# Mutating a minibinder against a nucleotidyltransferase domain

The target was a nucleotidyltransferase domain-containing protein from the Bacteroidota/Chlorobiota group: MDQAAVLEIVHRYAEAIREKFEFNRLFLFGSYAKGSFHEDSDIDIAVVFSDFDNALYMQWELMRLRRDLDIRIEPHPFRERDFEVSNPLVHEILQSGLEIKAEKVQH

The starting design was an 80-residue minibinder: MSDRELVKLLAASVRIIRNGQATPEQAIDFLIDIGDDETLPERLRRAKKEYPGDRAFQSFVVAVYAAEVKRQQREGRAAQ

Modelled complex:
């Protein structure tokens, strides 16, 4: 699976999330963003929300939304206030991640 | 829920606990709440009664991973 095919999956996932939730930003990160992936690699996706009540339920909802797309999707929800470079994972996302535009203008 | 989906959900729950976004007790209550078969919620409720919340969750995680390791050994999935 090449990176272009993965990016198409990520765009469809972003659309599925937007039908249920408002989010601010979304990133592909990890091995698929760096080009160091293999067949069993997770598709790591960061989703940044203004806020949410319960991280466990948000994680669960995001995992349910991958069901009709690709089970390799590994979602990582963040609250905006926690999306700071002091977090090493956030630093990685901002350094080498690929931000996915939430707005669809046309194809 | 499939065993693979459960393992992934537990791994994500462990990450959330490690990041300080939930407690082990919240994770076991969450798993009881979302469980859609009687076996999982009943086992979790029993563990919750017998152990502190963090030990109940840990015991359940260990049991699930042990069962997954045995399944992979029968399938010869050393590449996973």
């Amino acid at each position: 699976m090449d990176q272009a095919a993965v990016l198409e999956i990520v765009h469809r996932y972003a659309e599925a999330i937007r039908e249920k939730f408002e989010f601010n930003r979304l990133f592909l990160f990890g091995s698929y963003a760096k080009g160091s992936f293999h067949e069993d690699s997770d598709i790591d996706i960061a989703v940044v929300f203004s806020d949410f009540d319960n991280a466990l339920y948000m994680q669960w909802e995001l995992m349910r939304l991958r069901r009709d797309l690709d089970i390799r999707i590994e979602p990582h929800p963040f609250r905006e206030r926690d999306f700071e470079v002091s977090n090493p994972l956030v630093h990685e996302i901002l350094q080498s991640g690929l931000e996915i535009k939430a707005e669809k203008v046309q194809h | 829920m499939s065993d693979r989906e459960l393992v992934k959900l537990l791994a994500a729950s462990v990450r959330i606990i490690r990041n300080g976004q939930a407690t082990p007790e919240q994770a076991i209550d969450f798993l009881i709440d979302i469980g859609d078969d009687e076996t999982l919620p009943e086992r979790l409720r029993r563990a919750k009664k017998e152990y502190p919340g963090d030990r109940a969750f840990q015991s359940f995680v260990v049991a699930v991973y042990a069962a997954e390791v045995k399944r992979q050994q029968r399938e010869g999935r050393a590449a996973q």

The site centered on a target helix bearing Ala55, Leu56, Tyr57, Gln59, Trp60 and Met63. The binder's first two helices and their connecting loop lay against this largely hydrophobic face, while its Lys8 and Arg15 formed salt bridges with target Asp42 and Glu74, respectively.

All structures and binding effects here were computed, not measured, and are presumably reasonable guesses. Each trial made one mutation in the baseline, the best binder so far.

## Alanine 22 to asparagine

Binder Ala22, in the connecting loop, rested against target Leu56. With asparagine there, predicted affinity decreased. Asn22 hydrogen-bonded to target Asn54 and the backbone of Ala55 but left Leu56, and binder Ile16 lost target Gln59. The larger side chain may have disturbed a snug fit.

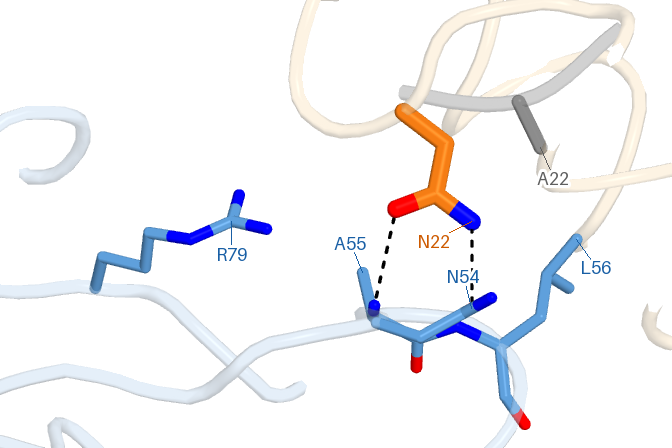
Alanine 22 (gray) to asparagine (orange), with target Asn54, Ala55, Leu56 and Arg79 (blue). Throughout, dashed lines are the polar contacts of just the one model drawn; the text follows the consensus of the predictions, so the two can differ.

## Aspartate 33 to glutamine

On the binder's second helix, Asp33 lay against target Tyr57 and hydrogen-bonded to it. Glutamine was disfavored by the calculation. It made no lasting target contact, perhaps because a longer, neutral side chain was a poorer partner for the tyrosine.

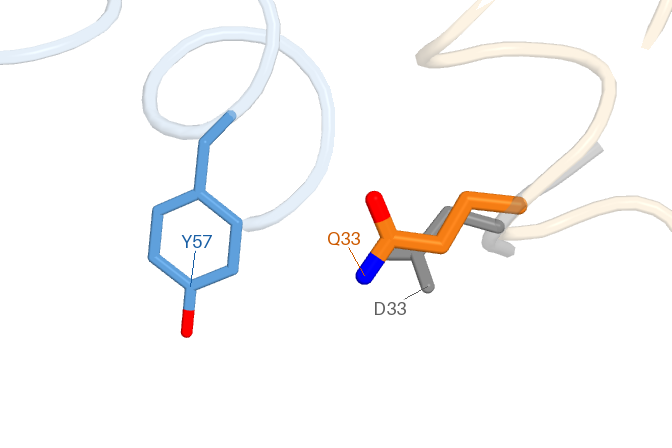
Aspartate 33 to glutamine, with target Tyr57.

## Alanine 22 to leucine

Next, leucine replaced the loop alanine that touched target Leu56. Computed binding went down. Leu22 kept that contact and added target Asn54, but binder Ile16 again lost target Gln59. Size, more than polarity, seemed to be the trouble.

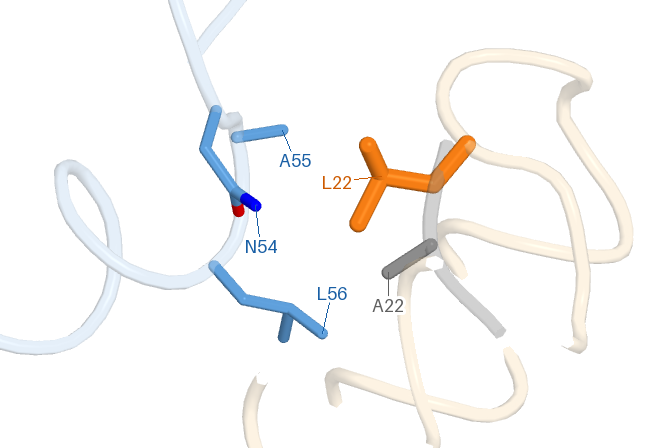
Alanine 22 to leucine, with target Asn54, Ala55 and Leu56.

## Alanine 22 to tryptophan

The same alanine beside target Leu56 became tryptophan. This was predicted to impair binding severely. The binder could no longer be placed reliably, probably because the loop had no room for the bulky rings.

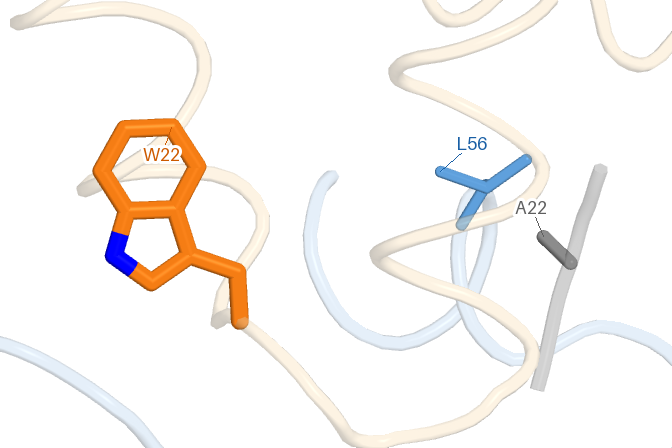
Alanine 22 to tryptophan, laid onto the baseline's pose, with target Leu56.

## Glutamine 26 to arginine

Gln26, on the binder's second helix, only grazed target Leu56. Arginine lowered predicted affinity. It also just brushed Leu56, but the binder shifted on the target. The local contacts did not explain why.

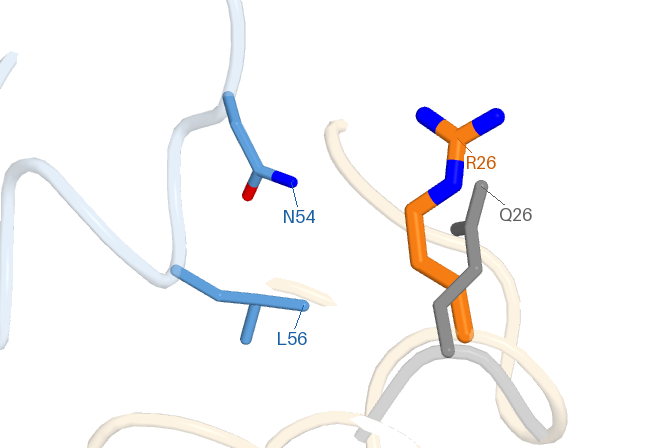
Glutamine 26 to arginine, with target Asn54 and Leu56.

## Isoleucine 16 to valine

Ile16, on the binder's first helix, nestled against target Ala55, Leu56 and Gln59. Trimming it to valine sent computed binding down. Val16 reached only Leu56, and binder Met1 lost target Trp60. Valine was apparently too short to fill the space.

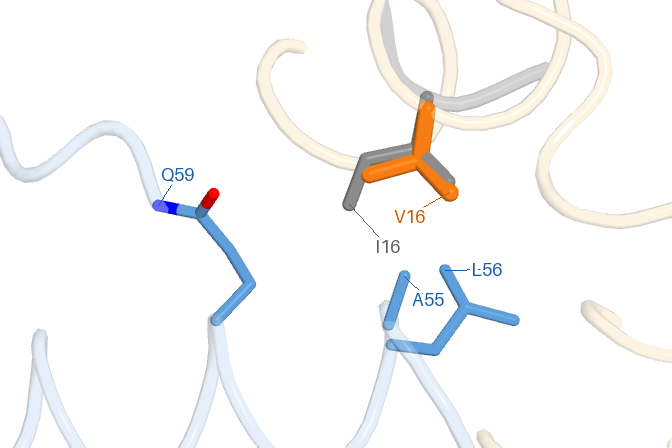
Isoleucine 16 to valine, with target Ala55, Leu56 and Gln59.

## Isoleucine 16 to tryptophan

Tryptophan then replaced the isoleucine against target Ala55, Leu56 and Gln59. Predicted affinity was about the same, so the baseline kept isoleucine. Trp16 covered target Ala55 and Leu56, reached Pro77 and hydrogen-bonded to Gln59. There seemed to be room for bulk, but no reward for it.

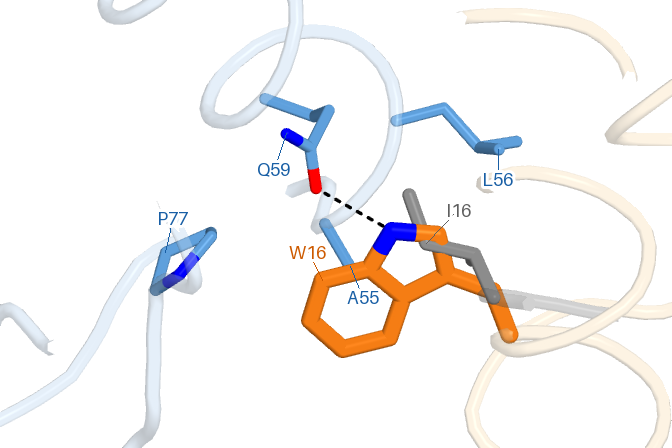
Isoleucine 16 to tryptophan, with target Ala55, Leu56, Gln59 and Pro77.

## Serine 13 to alanine

Binder Ser13, on the first helix, had only glancing contact with target Leu56. Alanine was favored by the calculation and joined the baseline. Ala13 was similarly marginal, but binder Ala27 now settled against Leu56. Alanine suits helices better than serine and sheds a hydroxyl, which may have helped the binder close around this hydrophobic spot.

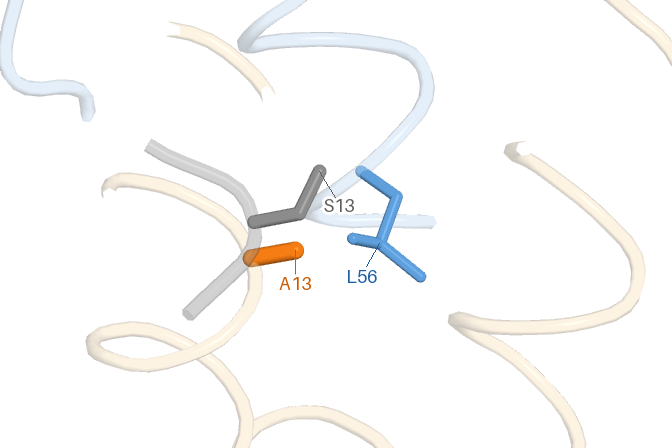
Serine 13 to alanine, with target Leu56.

## Phenylalanine 30 to leucine

From the binder's second helix, Phe30 spanned target Leu56, Tyr57 and Trp60. With leucine, predicted affinity decreased sharply. Leu30 no longer reached Trp60, and binder Ala27 lost Leu56. The broad aromatic ring was probably needed to cover the whole patch.

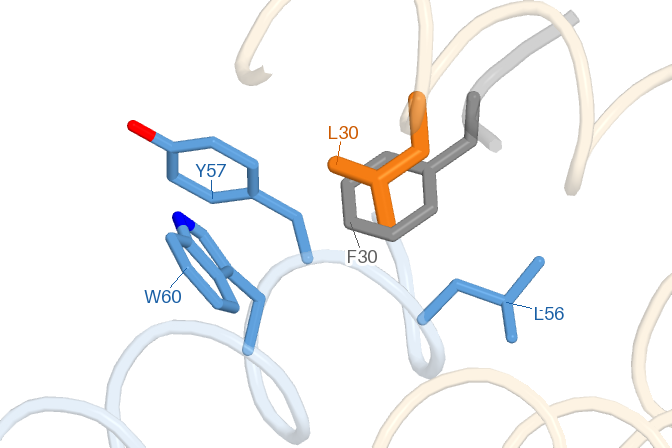
Phenylalanine 30 to leucine, with target Leu56, Tyr57 and Trp60.

## Alanine 27 to valine

Ala27, on the binder's second helix, sat against target Leu56. Valine was strongly disfavored by the calculation. It still touched Leu56, so no lost contact accounted for the result. Its branched side chain may have crowded the spot or strained the helix.

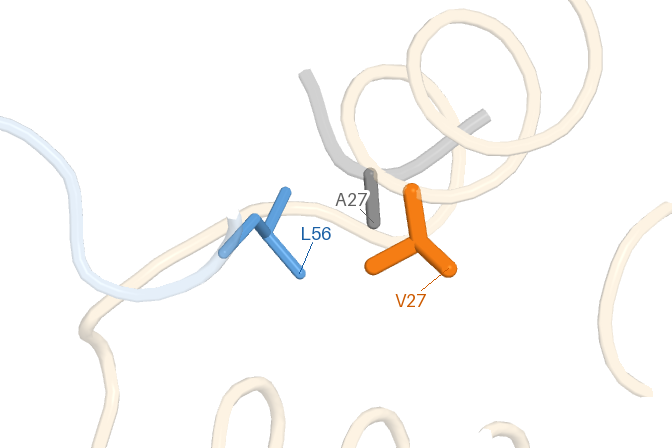
Alanine 27 to valine, with target Leu56.

## Alanine 22 to proline

Proline replaced the binder's loop alanine next to target Leu56. Computed binding went down steeply, and no dependable pose emerged. Proline restricts the backbone and lacks an amide hydrogen, so it may have distorted the loop.

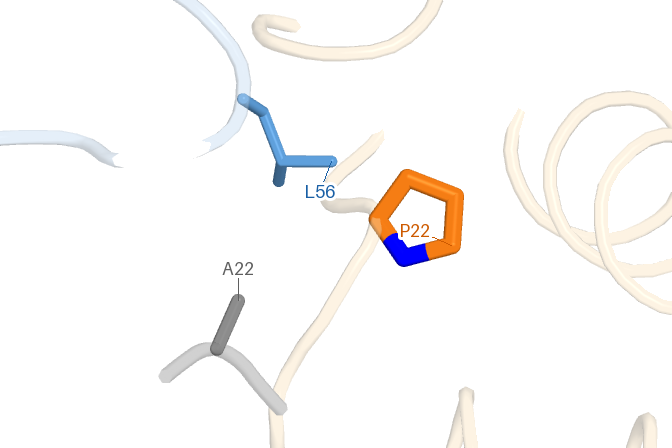
Alanine 22 to proline, laid onto the baseline's pose, with target Leu56.

## Alanine 12 to isoleucine

On the binder's first helix, Ala12 pressed against target Gln59. Isoleucine was predicted to impair binding greatly, and the binder's placement became uncertain. The helix probably lay too close to the target for a bulky side chain.

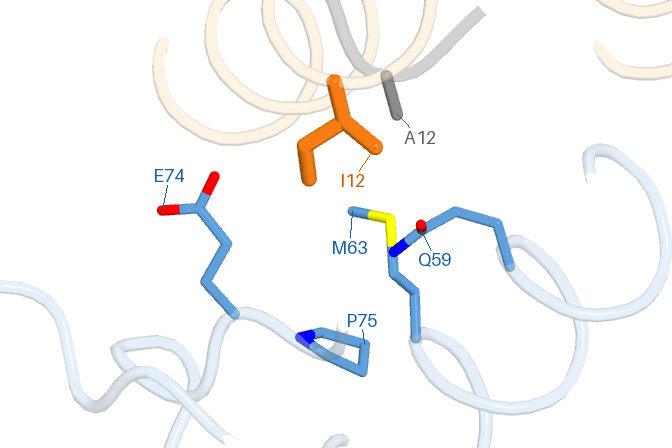
Alanine 12 to isoleucine, with target Gln59, Met63, Glu74 and Pro75.

## Glutamine 21 to methionine

In this baseline, the binder's loop residue Gln21 only skimmed target Phe52, Ala55, Arg79 and Asp82. Methionine increased predicted affinity and was carried forward alongside Ala13. Met21 lay against target Phe78 and Asp82, while binder Arg15 gained packing with target Glu74. A flexible, nonpolar chain likely suited the phenylalanine better than an amide did.

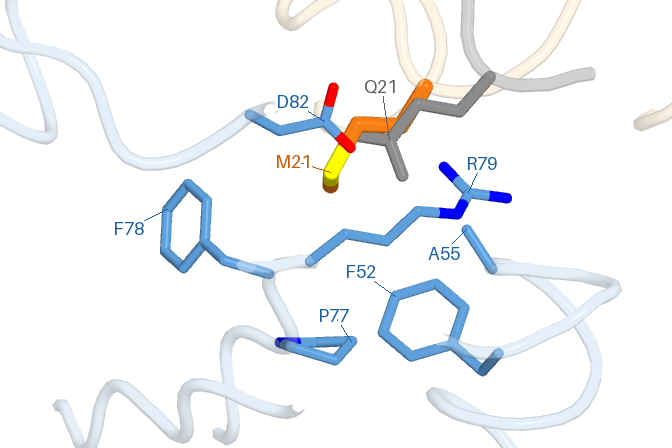
Glutamine 21 to methionine, with target Phe52, Ala55, Phe78, Arg79 and Asp82.

## Isoleucine 16 to serine

Binder Ile16, still against target Ala55, Leu56 and Gln59, became serine. The calculation disfavored it. Ser16 scarcely reached Leu56, and binder Ala27 lost that residue, although other contacts appeared. As with valine, a smaller side chain probably left the space underfilled.

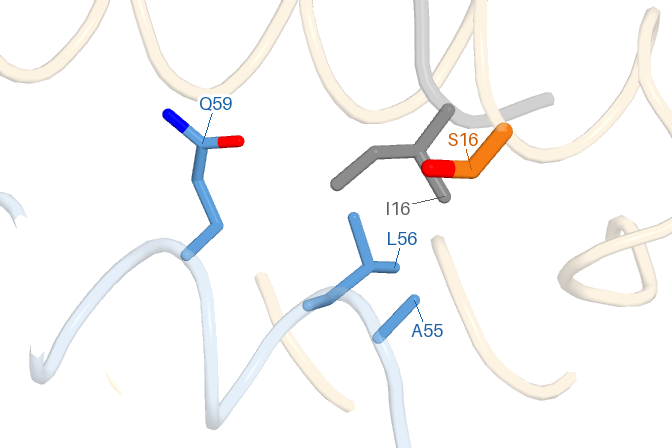
Isoleucine 16 to serine, with target Ala55, Leu56 and Gln59.

## Proline 52 to alanine

Binder Pro52 lay in a loop with no regular target contact. Alanine left computed binding essentially unchanged and was not kept. It also stayed clear of the target, suggesting that this proline mattered little to the interface.

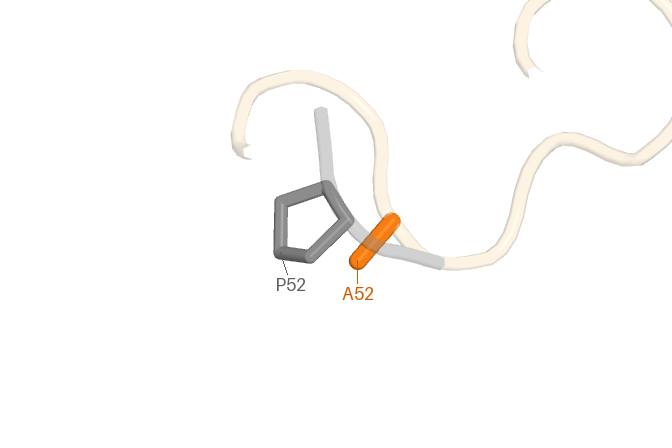
Proline 52 to alanine, with no target residue close enough to draw.

## Leucine 10 to glycine

Leu10, on the binder's first helix, made no sustained target contact. With glycine, predicted affinity fell substantially. Gly10 made none either, so the cause was probably internal: glycine destabilizes helices and removes any packing the leucine gave the fold.

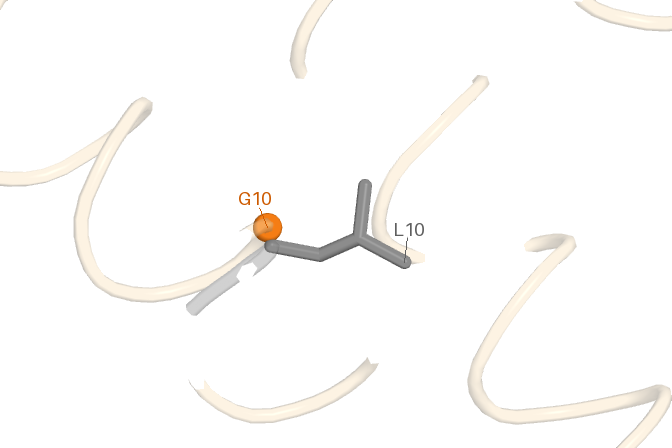
Leucine 10 to glycine, with no target residue close enough to draw.

## Phenylalanine 30 to leucine, with Met21 present

On the updated baseline, leucine again replaced the phenylalanine covering target Leu56, Tyr57 and Trp60. Computed binding went far down. Once more, Leu30 missed Trp60 and binder Ala27 lost Leu56, so Met21 did not appear to compensate for the ring.

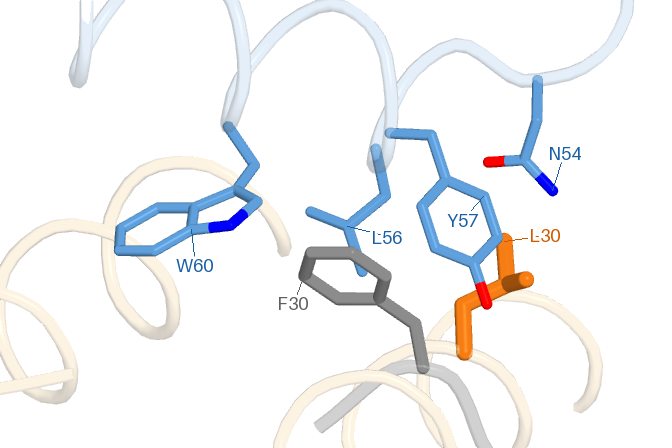
Phenylalanine 30 to leucine, with target Asn54, Leu56, Tyr57 and Trp60.

## Leucine 9 to methionine

Leu9, on the binder's first helix, leaned on target Trp60 and Met63. Methionine was predicted to impair binding, even though it kept those contacts and added target Leu56 and Gln59. The contacts did not explain the loss, though leucine's less flexible shape may have fitted better.

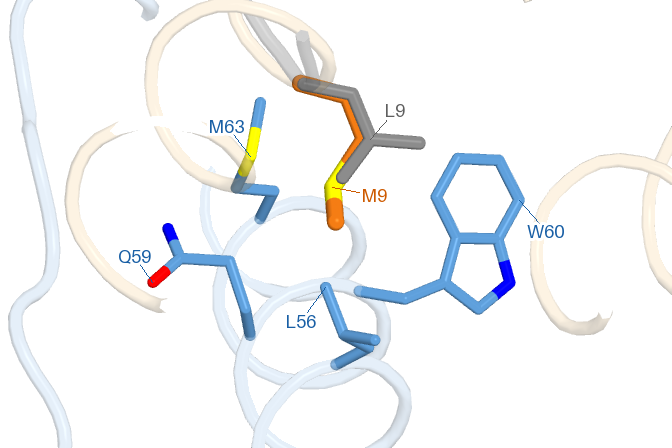
Leucine 9 to methionine, with target Leu56, Gln59, Trp60 and Met63.

## What this target wants from a binder

The best design combined serine 13 to alanine with glutamine 21 to methionine: MSDRELVKLLAAAVRIIRNGMATPEQAIDFLIDIGDDETLPERLRRAKKEYPGDRAFQSFVVAVYAAEVKRQQREGRAAQ

Its predicted binding was far better than the starting design's, and its interface was modelled with confidence.

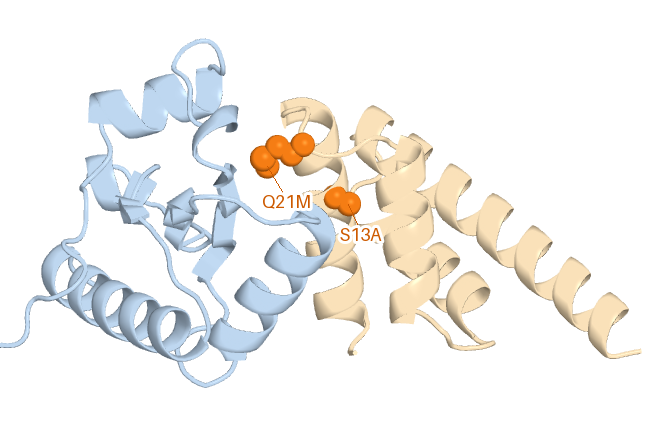
The final complex, with the target pale blue, the binder pale orange and the mutated side chains as orange spheres.

The predictions favored close hydrophobic coverage of target Leu56, Tyr57 and Trp60. On the binder, that meant aromatic Phe30, leucine at position 9 and a large hydrophobic residue at 16, with Met21 extending the interface to target Phe78. Alanine was preferred at binder positions 12, 13, 22 and 27, where space seemed tight.

Around this patch, binder Glu5 paired with target Arg67, Lys8 with Asp42 and Glu74, and Arg15 with Glu74. These salt bridges went untested, as did the packing of binder Met1 and Ile34 against target Trp60.

The predictions argued against enlarging binder positions 12, 22 or 27, shrinking 16 or 30, and putting proline at 22 or glycine at 10. They also preferred keeping binder Gln26 and Asp33. Extra contacts alone did not raise predicted affinity, and fit appeared to matter more.